The target is a PadR family transcriptional regulator from the Bacteroidota/Chlorobiota group.

Target sequence: MDLLYVRSRPTILNYNPMLSKRLISAALRPLILSLLADGPKYGFQITYSAKILADNQVNWSNSKLYPLLHKLEHEGLVEAFWRPSKSGPDRKYYRLTSDGFGALETEKSEWREVQRIFSLLWDGSADSILVDHLAKS

Starting minibinder sequence: SIEEQLKKLLKIIKETDFGDKELKQEFIAAVEDFLEEGEVNELPLDFVLEQALRNFPYAKELVEEIRKNFPDFDESKIKDADYIPPLQ

Modelled complex:
């Protein structure tokens, strides 16, 4: 129940606004870290997973993904390694480091807090909280 | 056959100068997975073709070969969602 409401009433029940480029940009870091949280992935797996999970709102080329991965690698949050394939050549995989898992937990916590605050404001609970803070005695 | 189409694609990829050796190797590996029935990652072929056109629209021989051998591939879904702001 955390979807943003458009102030004007949309006429279509299945209207789904696209995420703005600004919001996608703010979410890039936790998105990449989250995609790597369940195991190592190579570049095409990362871009494909992002495309599917974001319902085509994130359609990266790998040439745009690699600088982001290299930046996270430089920060010590992601590391690369080569994995032998059963039937083909070695392939470069990326995985979270221990620091990467820590950074992901911080990102999750921050995004959950934003969601909590906005949910209070949009479902009308903020007024009662503010009234309670003012009503002492 | 799809196998013959993939072998042609692989040959063109190997012969194309992408300027990015890491990305070229990833394309080679992805196509070789399809040829060897290596389904470890289950990437769809349409996604690999999409990535080739997104990353190398200027590689005329590659683009023409994709269009010739995979005429049912829907290029209209290639959007400008490639914009990724730099991480700060």
């Amino acid at each position: 129940m955390d979807l943003l409401y458009v102030r004007s009433r949309p006429t279509i029940l299945n209207y789904n606004p696209m995420l703005s480029k600004r919001l996608i940009s703010a979410a890039l870091r936790p998105l990449i870290l989250s995609l790597l949280a369940d195991g190592p992935k190579y570049g095409f797996q990362i871009t494909y997973s992002a495309k599917i999970l974001a319902d085509n709102q994130v359609n990266w080329s790998n040439s745009k993904l690699y600088p982001l991965l290299h930046k996270l690698e430089h920060e010590g949050l992601v590391e690369a390694f080569w994995r032998p394939s059963k039937s083909g050549p070695d392939r470069k995989y990326y995985r979270l480091t221990s620091d990467g898992f820590g950074a992901l937990e911080t990102e999750k916590s921050e995004w959950r807090e934003v969601q909590r605050i906005f949910s209070l404001l949009w479902d009308g609970s903020a007024d009662s909280i503010l009234v309670d803070h003012l009503a002492k005695s | 056959s799809i196998e013959e189409q993939l072998k042609k694609l692989l040959k063109i990829i190997k012969e194309t100068d992408f300027g990015d050796k890491e990305l070229k190797q990833e394309f080679i590996a992805a196509v070789e997975d399809f040829l060897e029935e290596g389904e470890v990652n289950e990437l769809p072929l349409d996604f690999v073709l999409e990535q080739a056109l997104r990353n190398f629209p200027y590689a005329k021989e590659l683009v023409e070969e994709i269009r010739k051998n995979f005429p049912d591939f829907d290029e209209s879904k290639i959007k400008d969602a490639d914009y990724i702001p730099p991480l700060q």

Every structure and every effect on binding that we discuss is computed, not measured.

## Trial 1: Asp33His

Asp33His is predicted to lower affinity relative to the starting design, our first parent. Asp33, on the binder's second helix, forms a salt bridge with target Arg91. Histidine is mostly uncharged, so losing that pairing is the likely cost, although the variant cannot be placed reliably on the target. We keep the parent.

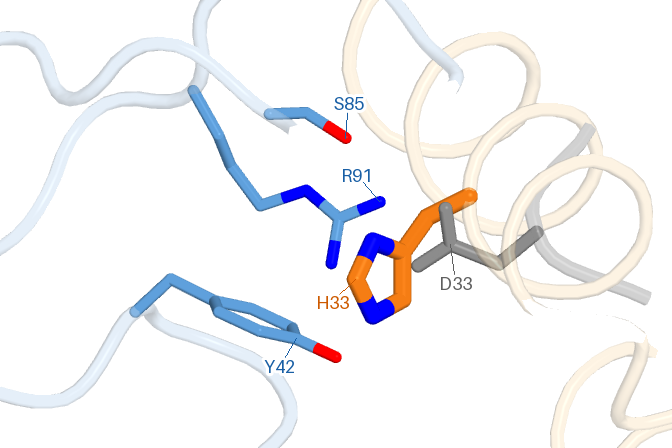
Asp33His is laid onto the parent's pose, with the old side chain gray, the new one orange, and target Tyr42, Ser85 and Arg91 blue. These views use one predicted model apiece and draw its polar contacts as dashes; the discussion ignores those that don't recur across predictions.

## Trial 2: Glu36Tyr/Gln51Ile/Ala81Asn

Here the binder carries Glu36Tyr/Gln51Ile/Ala81Asn, and it underperforms the parent in predicted binding. The parent's Glu36 hydrogen-bonds to target Ser87, and its Gln51, on the third helix, to the backbone of target Trp60 and Asn62. Binder Ala81 only grazes the target. Isoleucine cannot supply glutamine's bonds, but with the new pose uncertain, we cannot single out a mutation.

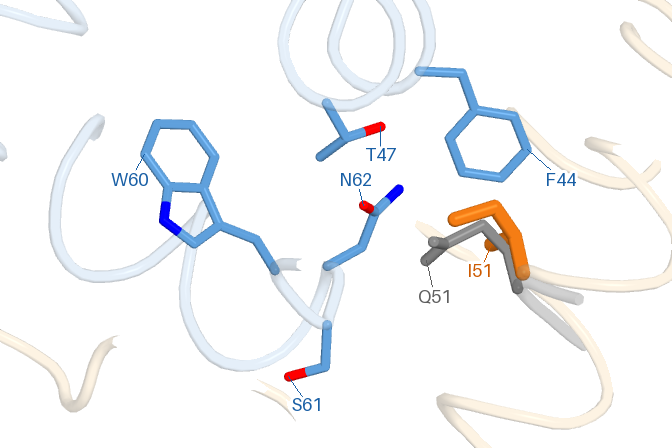
Gln51Ile is shown with target Phe44, Trp60 and Asn62.

## Trial 3: Glu50Arg

Relative to the parent, Glu50Arg makes the modelled interaction much weaker. Glu50, on the binder's third helix, pairs with target Lys51. No dependable pose emerges for the variant, but reversing the charge presumably turns attraction into repulsion.

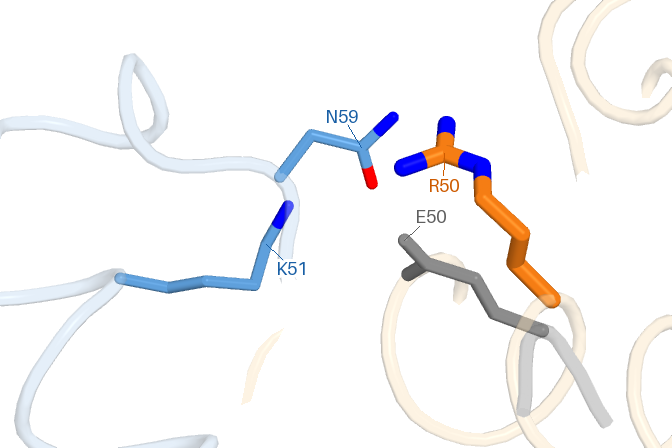
Glu50Arg is shown with target Lys51 and Asn59.

## Trial 4: Glu26Phe

Glu26Phe is predicted to lower affinity sharply. From the second helix, binder Glu26 hydrogen-bonds to target Tyr66 and to the backbone of target Gly43 and Phe44. Backbone amides are good partners for a carboxylate. Where the phenylalanine would sit is unclear, but its ring cannot replace those bonds, which probably explains the loss.

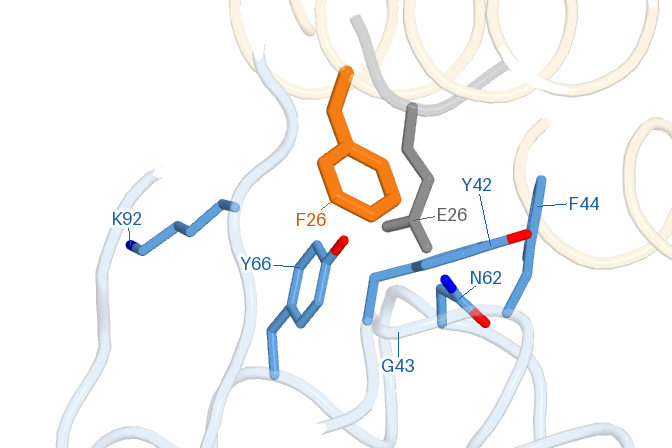
Glu26Phe is overlaid on the parent's pose near target Gly43, Phe44 and Tyr66.

## Trial 5: Glu22Asp/Glu26Phe/Glu50Asp/Ile84Val

With Glu22Asp/Glu26Phe/Glu50Asp/Ile84Val, the binder falls far behind the parent in computed binding. The aspartates shorten side chains that reach target Lys92 and Lys51, while valine trims a loop residue resting against target Leu28 and Trp60. The new contacts are unresolved. Glu26Phe could account for the loss alone, so we learn little about its companions.

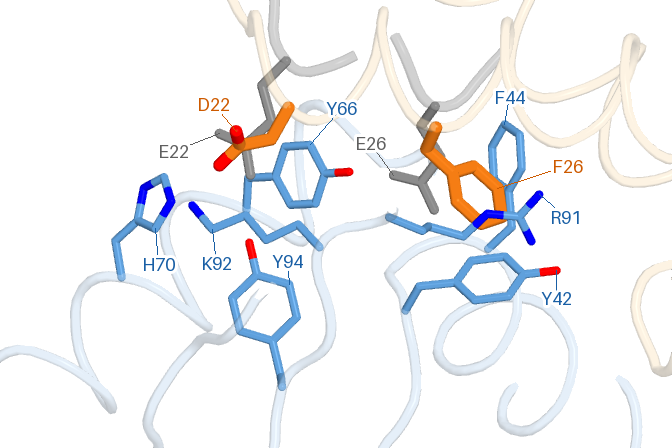
Glu26Phe and Glu22Asp are overlaid on the parent's pose near target Phe44, Tyr66 and Lys92.

## Trial 6: Gly38Thr/Phe47Leu/Leu87Ile

Gly38Thr/Phe47Leu/Leu87Ile makes the predicted interaction much weaker than the parent's. Phe47, on the binder's third helix, nestles among target Phe44, Thr47, Tyr48 and Lys51. In the binder's loops, Leu87 meets a leucine-rich target patch and Gly38 has no lasting partner. Leucine may fill the aromatic site poorly, though combined mutations and an unsettled pose leave that tentative.

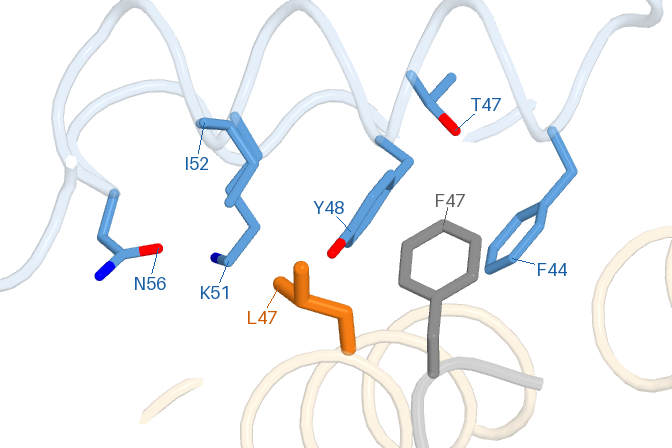
Phe47Leu is shown with target Phe44, Thr47, Tyr48 and Lys51.

## Trial 7: Asp33Glu/Glu50Tyr/Gln51Arg/Asp82Asn

Asp33Glu/Glu50Tyr/Gln51Arg/Asp82Asn is expected to reduce affinity greatly. The binder keeps an acid for target Arg91 but loses the one for target Lys51, and gains a positive charge next door. Its Asp82 had only glancing contacts. We have no trustworthy pose, but a poorer charge match would agree with Glu50Arg.

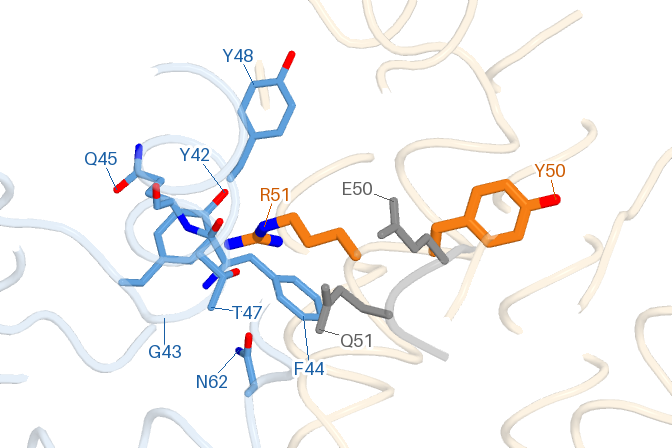
Gln51Arg and Glu50Tyr are overlaid on the parent's pose near target Phe44, Tyr48 and Asn62.

## Trial 8: Gln51Glu

Now the binder carries Gln51Glu, and it roughly matches the parent in predicted binding. The hydrogen bonds to the backbone of target Trp60 and Asn62 disappear, and the glutamate merely brushes Asn62. Binder Leu23 picks up target Phe44, while binder Leu87 loses some packing. Those hydrogen bonds therefore seem dispensable, or easily compensated. The parent stays.

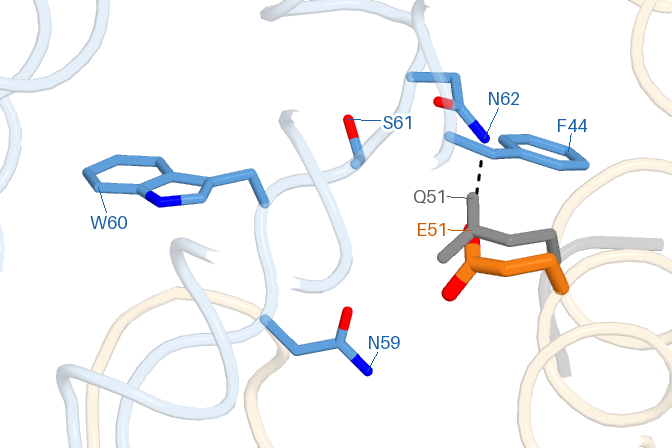
Gln51Glu is shown with target Phe44, Trp60 and Asn62.

## Trial 9: Phe27Val/Val40Ile/Asp80Trp

Compared with the parent, Phe27Val/Val40Ile/Asp80Trp weakens the computed interaction. Phe27, on the binder's second helix, leans against target Phe44, whereas the two loop positions make no consistent contact. Giving up aromatic packing is a plausible cause, but the variant's placement is uncertain and the loop mutations may contribute.

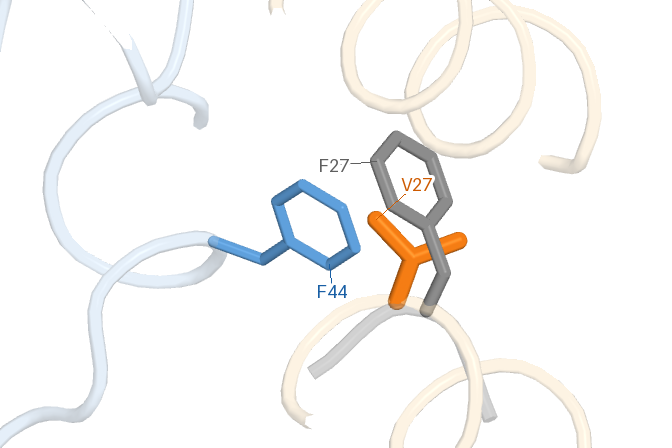
Phe27Val is overlaid on the parent's pose beside target Phe44.

## Trial 10: Glu26Trp/Leu43Lys/Pro44Asp

Glu26Trp/Leu43Lys/Pro44Asp is predicted to be strongly affinity-lowering. In the parent's third helix, Leu43 covers target Tyr42, Phe44 and Tyr48, and Pro44 also touches that Tyr48. Both now become charged, and no clear pose results. Tryptophan also removes the binder's backbone-binding acid at position 26, which may be enough, as it was with phenylalanine.

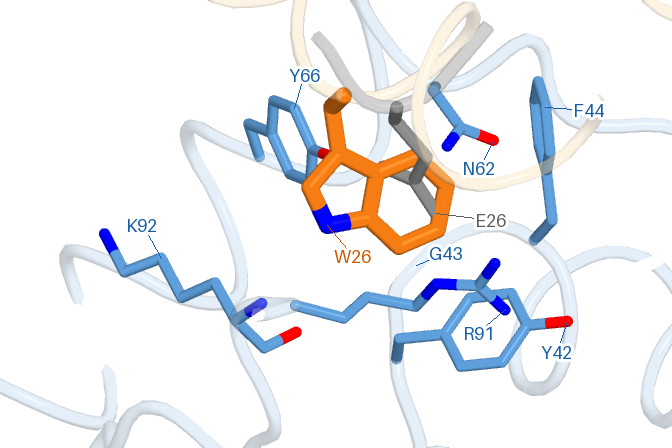
Glu26Trp is overlaid on the parent's pose near target Gly43, Phe44 and Tyr66.

## Trial 11: Glu26Asp/Phe27Tyr/Glu39Phe/Leu43Glu

Carrying Glu26Asp/Phe27Tyr/Glu39Phe/Leu43Glu, the binder outperforms the parent in predicted binding and becomes the new parent. Its Asp26 packs less than glutamate did but keeps the hydrogen bonds to target Gly43, Phe44 and Tyr66. Its Tyr27 still lies against target Phe44. In the binder's loop, Phe39 reaches target Leu4, where glutamate had no regular partner, while binder Glu43 largely gives up leucine's packing.

The pose also shifts, bringing the backbone of binder Ala29 and Ala30 into hydrogen bonds with target Tyr42. No single mutation can take the credit, but position 26 appears to accept either acid.

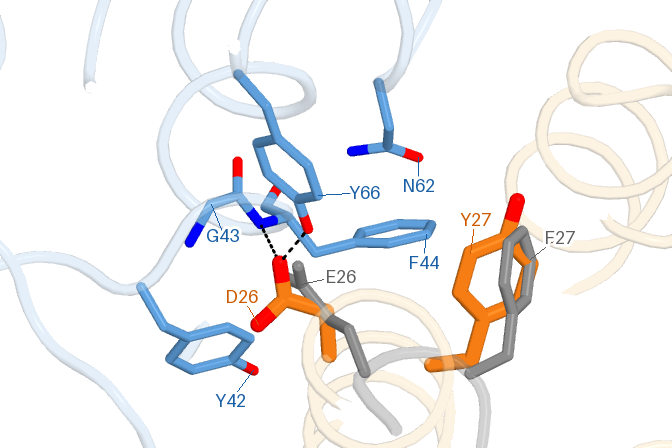
Glu26Asp and Phe27Tyr are shown with target Tyr42, Gly43, Phe44 and Tyr66.

## Trial 12: Asn41Thr

Relative to the new parent, Asn41Thr leaves the modelled interaction about as strong. Neither side chain engages the target from this binder loop, which fits the result. Nearby, binder Glu43 gains a hydrogen bond and packing with target Tyr48, to no evident benefit. We do not carry the mutation forward.

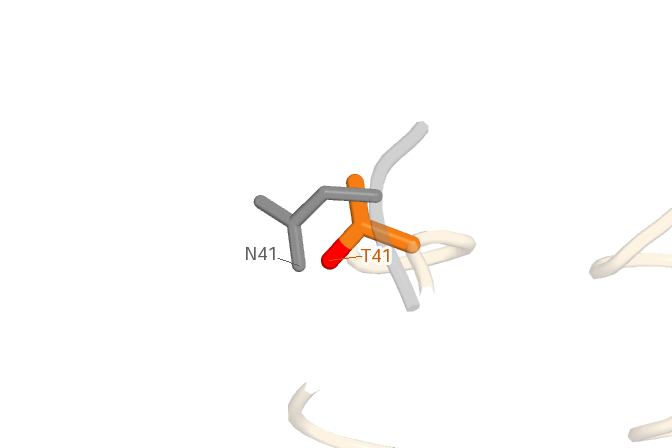
Asn41Thr is shown, with no target residue close enough to draw.

## Trial 13: Ala30Gly

Ala30Gly is predicted to enhance affinity, and it joins the parent. This second-helix position keeps its backbone hydrogen bond to target Tyr42 but no longer touches target Phe44. Binder Phe34 now packs against that ring, and binder Glu43 engages target Tyr48, although binder Glu32 loses its salt bridge to target Arg91. Glycine usually destabilizes a helix, but here removing a methyl group may let a larger neighbour settle onto the target.

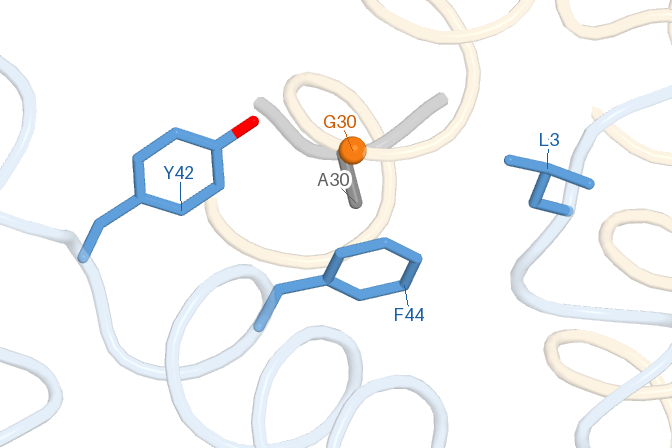
Ala30Gly is shown with target Leu3, Tyr42 and Phe44.

## Trial 14: Asp26His/Pro44Ala/Phe47Tyr/Asp80Arg

The binder with Asp26His/Pro44Ala/Phe47Tyr/Asp80Arg falls far short of the parent in predicted binding. Histidine replaces the acid bonded to target Phe44 and Tyr66, and tyrosine adds a hydroxyl to the binder's well-packed Phe47. Binder Pro44 and Asp80 had little or no contact. The variant has no convincing pose, but earlier trials make position 26 a likely suspect.

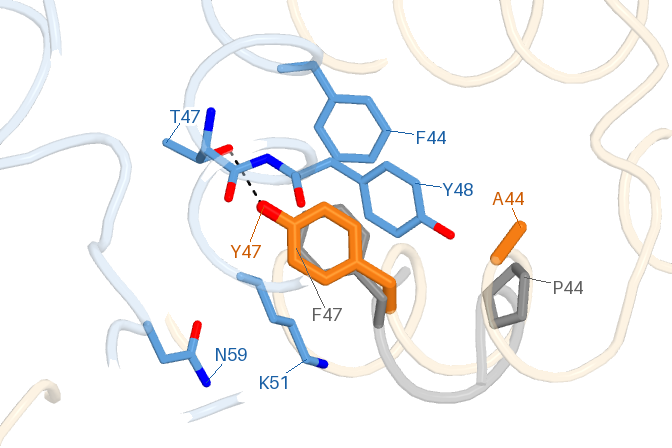
Phe47Tyr and Pro44Ala are shown with target Phe44, Tyr48 and Lys51.

## Trial 15: Ala29Asp/Asp33Gly/Glu50Arg/Gln51Glu

Ala29Asp/Asp33Gly/Glu50Arg/Gln51Glu makes the computed interaction far weaker than the parent's. In a shifted pose, binder Gly33 cannot keep the salt bridge to target Arg91, and binder Arg50 lets go of target Lys51 and Asn59. Binder Asp29 touches target Arg91 but loses target Tyr42, while binder Glu51 bonds to the backbone of target Asn62. Even a new salt bridge from binder Glu32 to target Arg91 does not compensate. The earlier single mutations suggest that positions 33 and 50 are responsible.

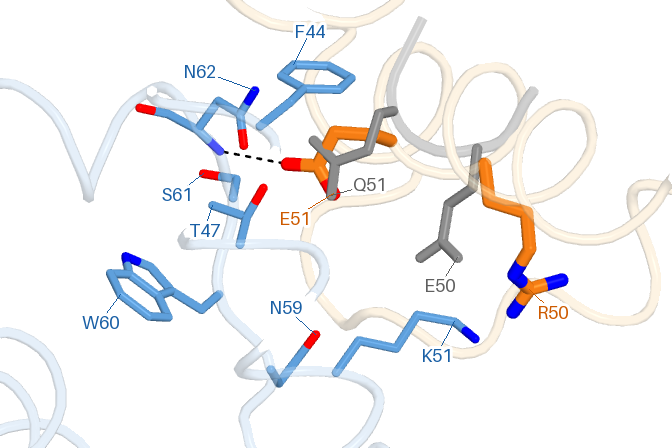
Gln51Glu and Glu50Arg are shown with target Lys51, Asn59 and Asn62.

## Trial 16: Ala29Arg/Glu43Pro/Phe47Leu/Asp82Glu

Ala29Arg/Glu43Pro/Phe47Leu/Asp82Glu is expected to lower affinity steeply. Binder Ala29 sits against target Tyr42 and Arg91, where arginine could bring crowding and repulsion. Proline removes the side chain bonded to target Tyr48, and leucine removes a ring beside it. Binder Asp82 had no stable contact. Without a reliable pose, we cannot separate these costs.

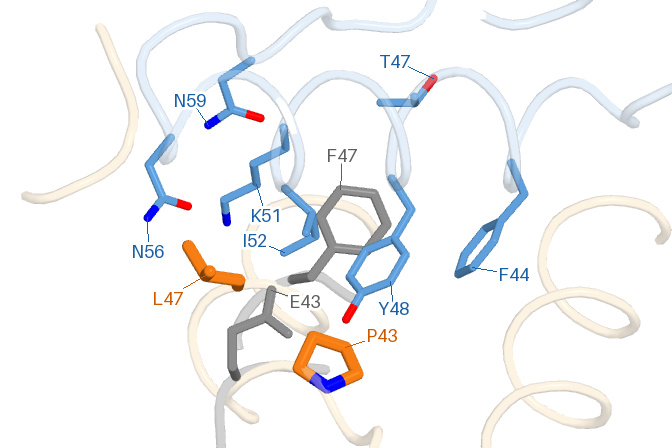
Phe47Leu and Glu43Pro are overlaid on the parent's pose near target Phe44, Tyr48 and Lys51.

## Trial 17: Glu36Leu/Glu43Leu/Phe47Leu/Asp80His

With Glu36Leu/Glu43Leu/Phe47Leu/Asp80His, the binder greatly underperforms the parent in modelled binding. It loses the acids that bond to target Lys86 and Tyr48, while its position 80 had no partner to lose. The new contacts cannot be determined. Phe47Leu again accompanies a large loss, which implicates the ring without isolating it.

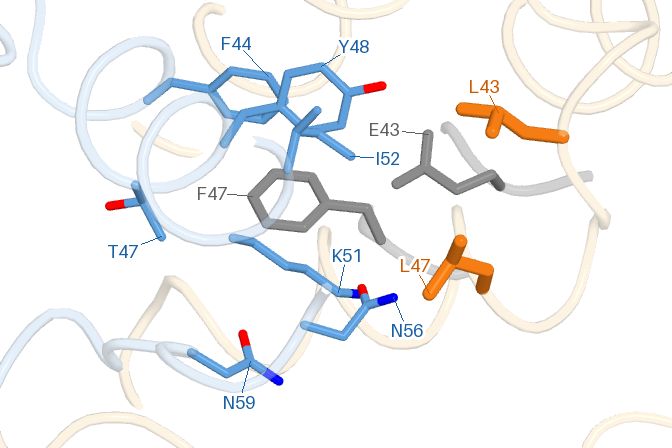
Phe47Leu and Glu43Leu are overlaid on the parent's pose near target Phe44, Tyr48 and Ile52.

## Trial 18: Ile13Ala/Asp20Asn/Ile78Val

Relative to the parent, Ile13Ala/Asp20Asn/Ile78Val makes the predicted interaction stronger, and all three mutations are kept. These positions, in the binder's first helix and loops, hold no persistent target contact before or after. Elsewhere, binder Glu22 gains packing with target Trp82, and binder Phe39 with target Tyr48. Meanwhile, binder Asp26 loses its bond to target Tyr66, and binder Tyr27 leaves target Phe44. The contacts do not clearly explain the gain.

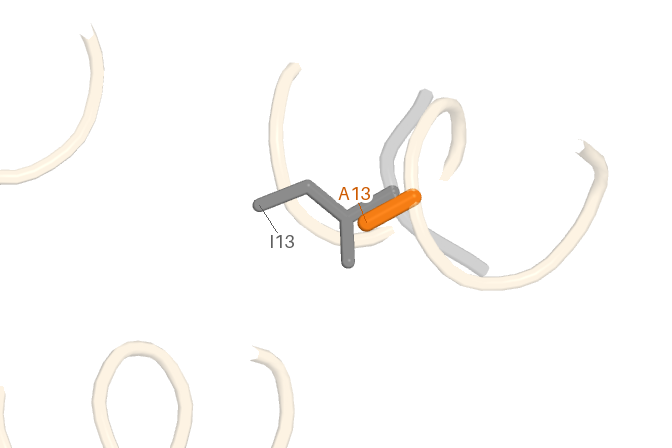
Ile13Ala is shown, with no target residue near enough to include.

## Trial 19: Ala29Lys/Phe39Val/Ile84Asn/Pro85Lys

Ala29Lys/Phe39Val/Ile84Asn/Pro85Lys is predicted to cut affinity severely. Lysine would put a long, positive side chain beside target Arg91, and valine removes a ring that rests on target Tyr48. Binder Ile84 and Pro85 no longer hold the target in this parent, so the first two mutations seem likelier causes, though the variant's pose is doubtful. We keep the parent.

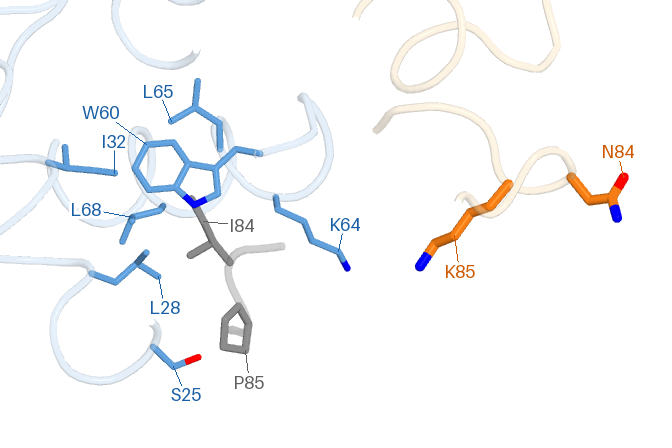
Ile84Asn and Pro85Lys are overlaid on the parent's pose, with target Ser25, Leu28, Trp60 and Lys64.

## What the predictions favor

The best design comes from trial 18 and carries Ile13Ala/Asp20Asn/Glu26Asp/Phe27Tyr/Ala30Gly/Glu39Phe/Leu43Glu/Ile78Val. It is predicted to bind far better than the start, with a confidently modelled interface.

Final sequence: SIEEQLKKLLKIAKETDFGNKELKQDYIAGVEDFLEEGFVNEEPLDFVLEQALRNFPYAKELVEEIRKNFPDFDESKVKDADYIPPLQ

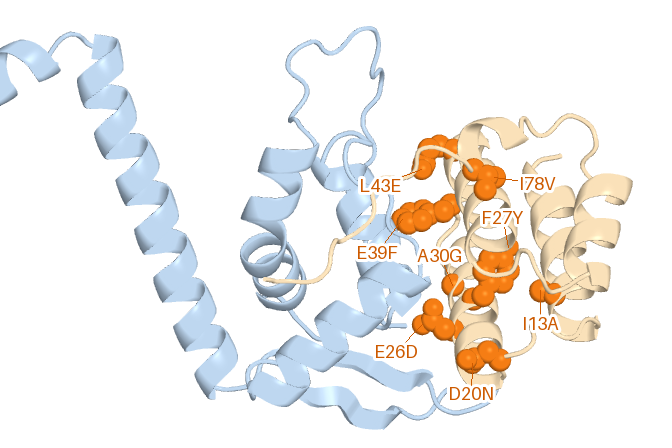
The final complex is shown with the target pale blue, the binder pale orange, and side chains that differ from the start as orange spheres.

So what does this target want? First, the predictions favor well-placed acids on the binder: aspartate or glutamate at 26 for the backbone of target Gly43 and Phe44, Asp33 for target Arg91, and Glu50 for target Lys51. A single mutation supports each of these positions.

Second, they favor aromatic cover for target Phe44 and Tyr48, supplied by binder Phe34, Phe39 and Phe47, although no trial isolates these rings. Small residues suit the binder nearby, with Ala29 against target Tyr42 and glycine preferred over alanine at 30. Binder positions 41 and 51 tolerate the conservative swaps tried alone.

Finally, the predictions argue against replacing the binder's acid at 26 with a ring, removing its charge at 33, or reversing it at 50. With less certainty, they also warn against leucine at 47 and long, positive side chains at 29.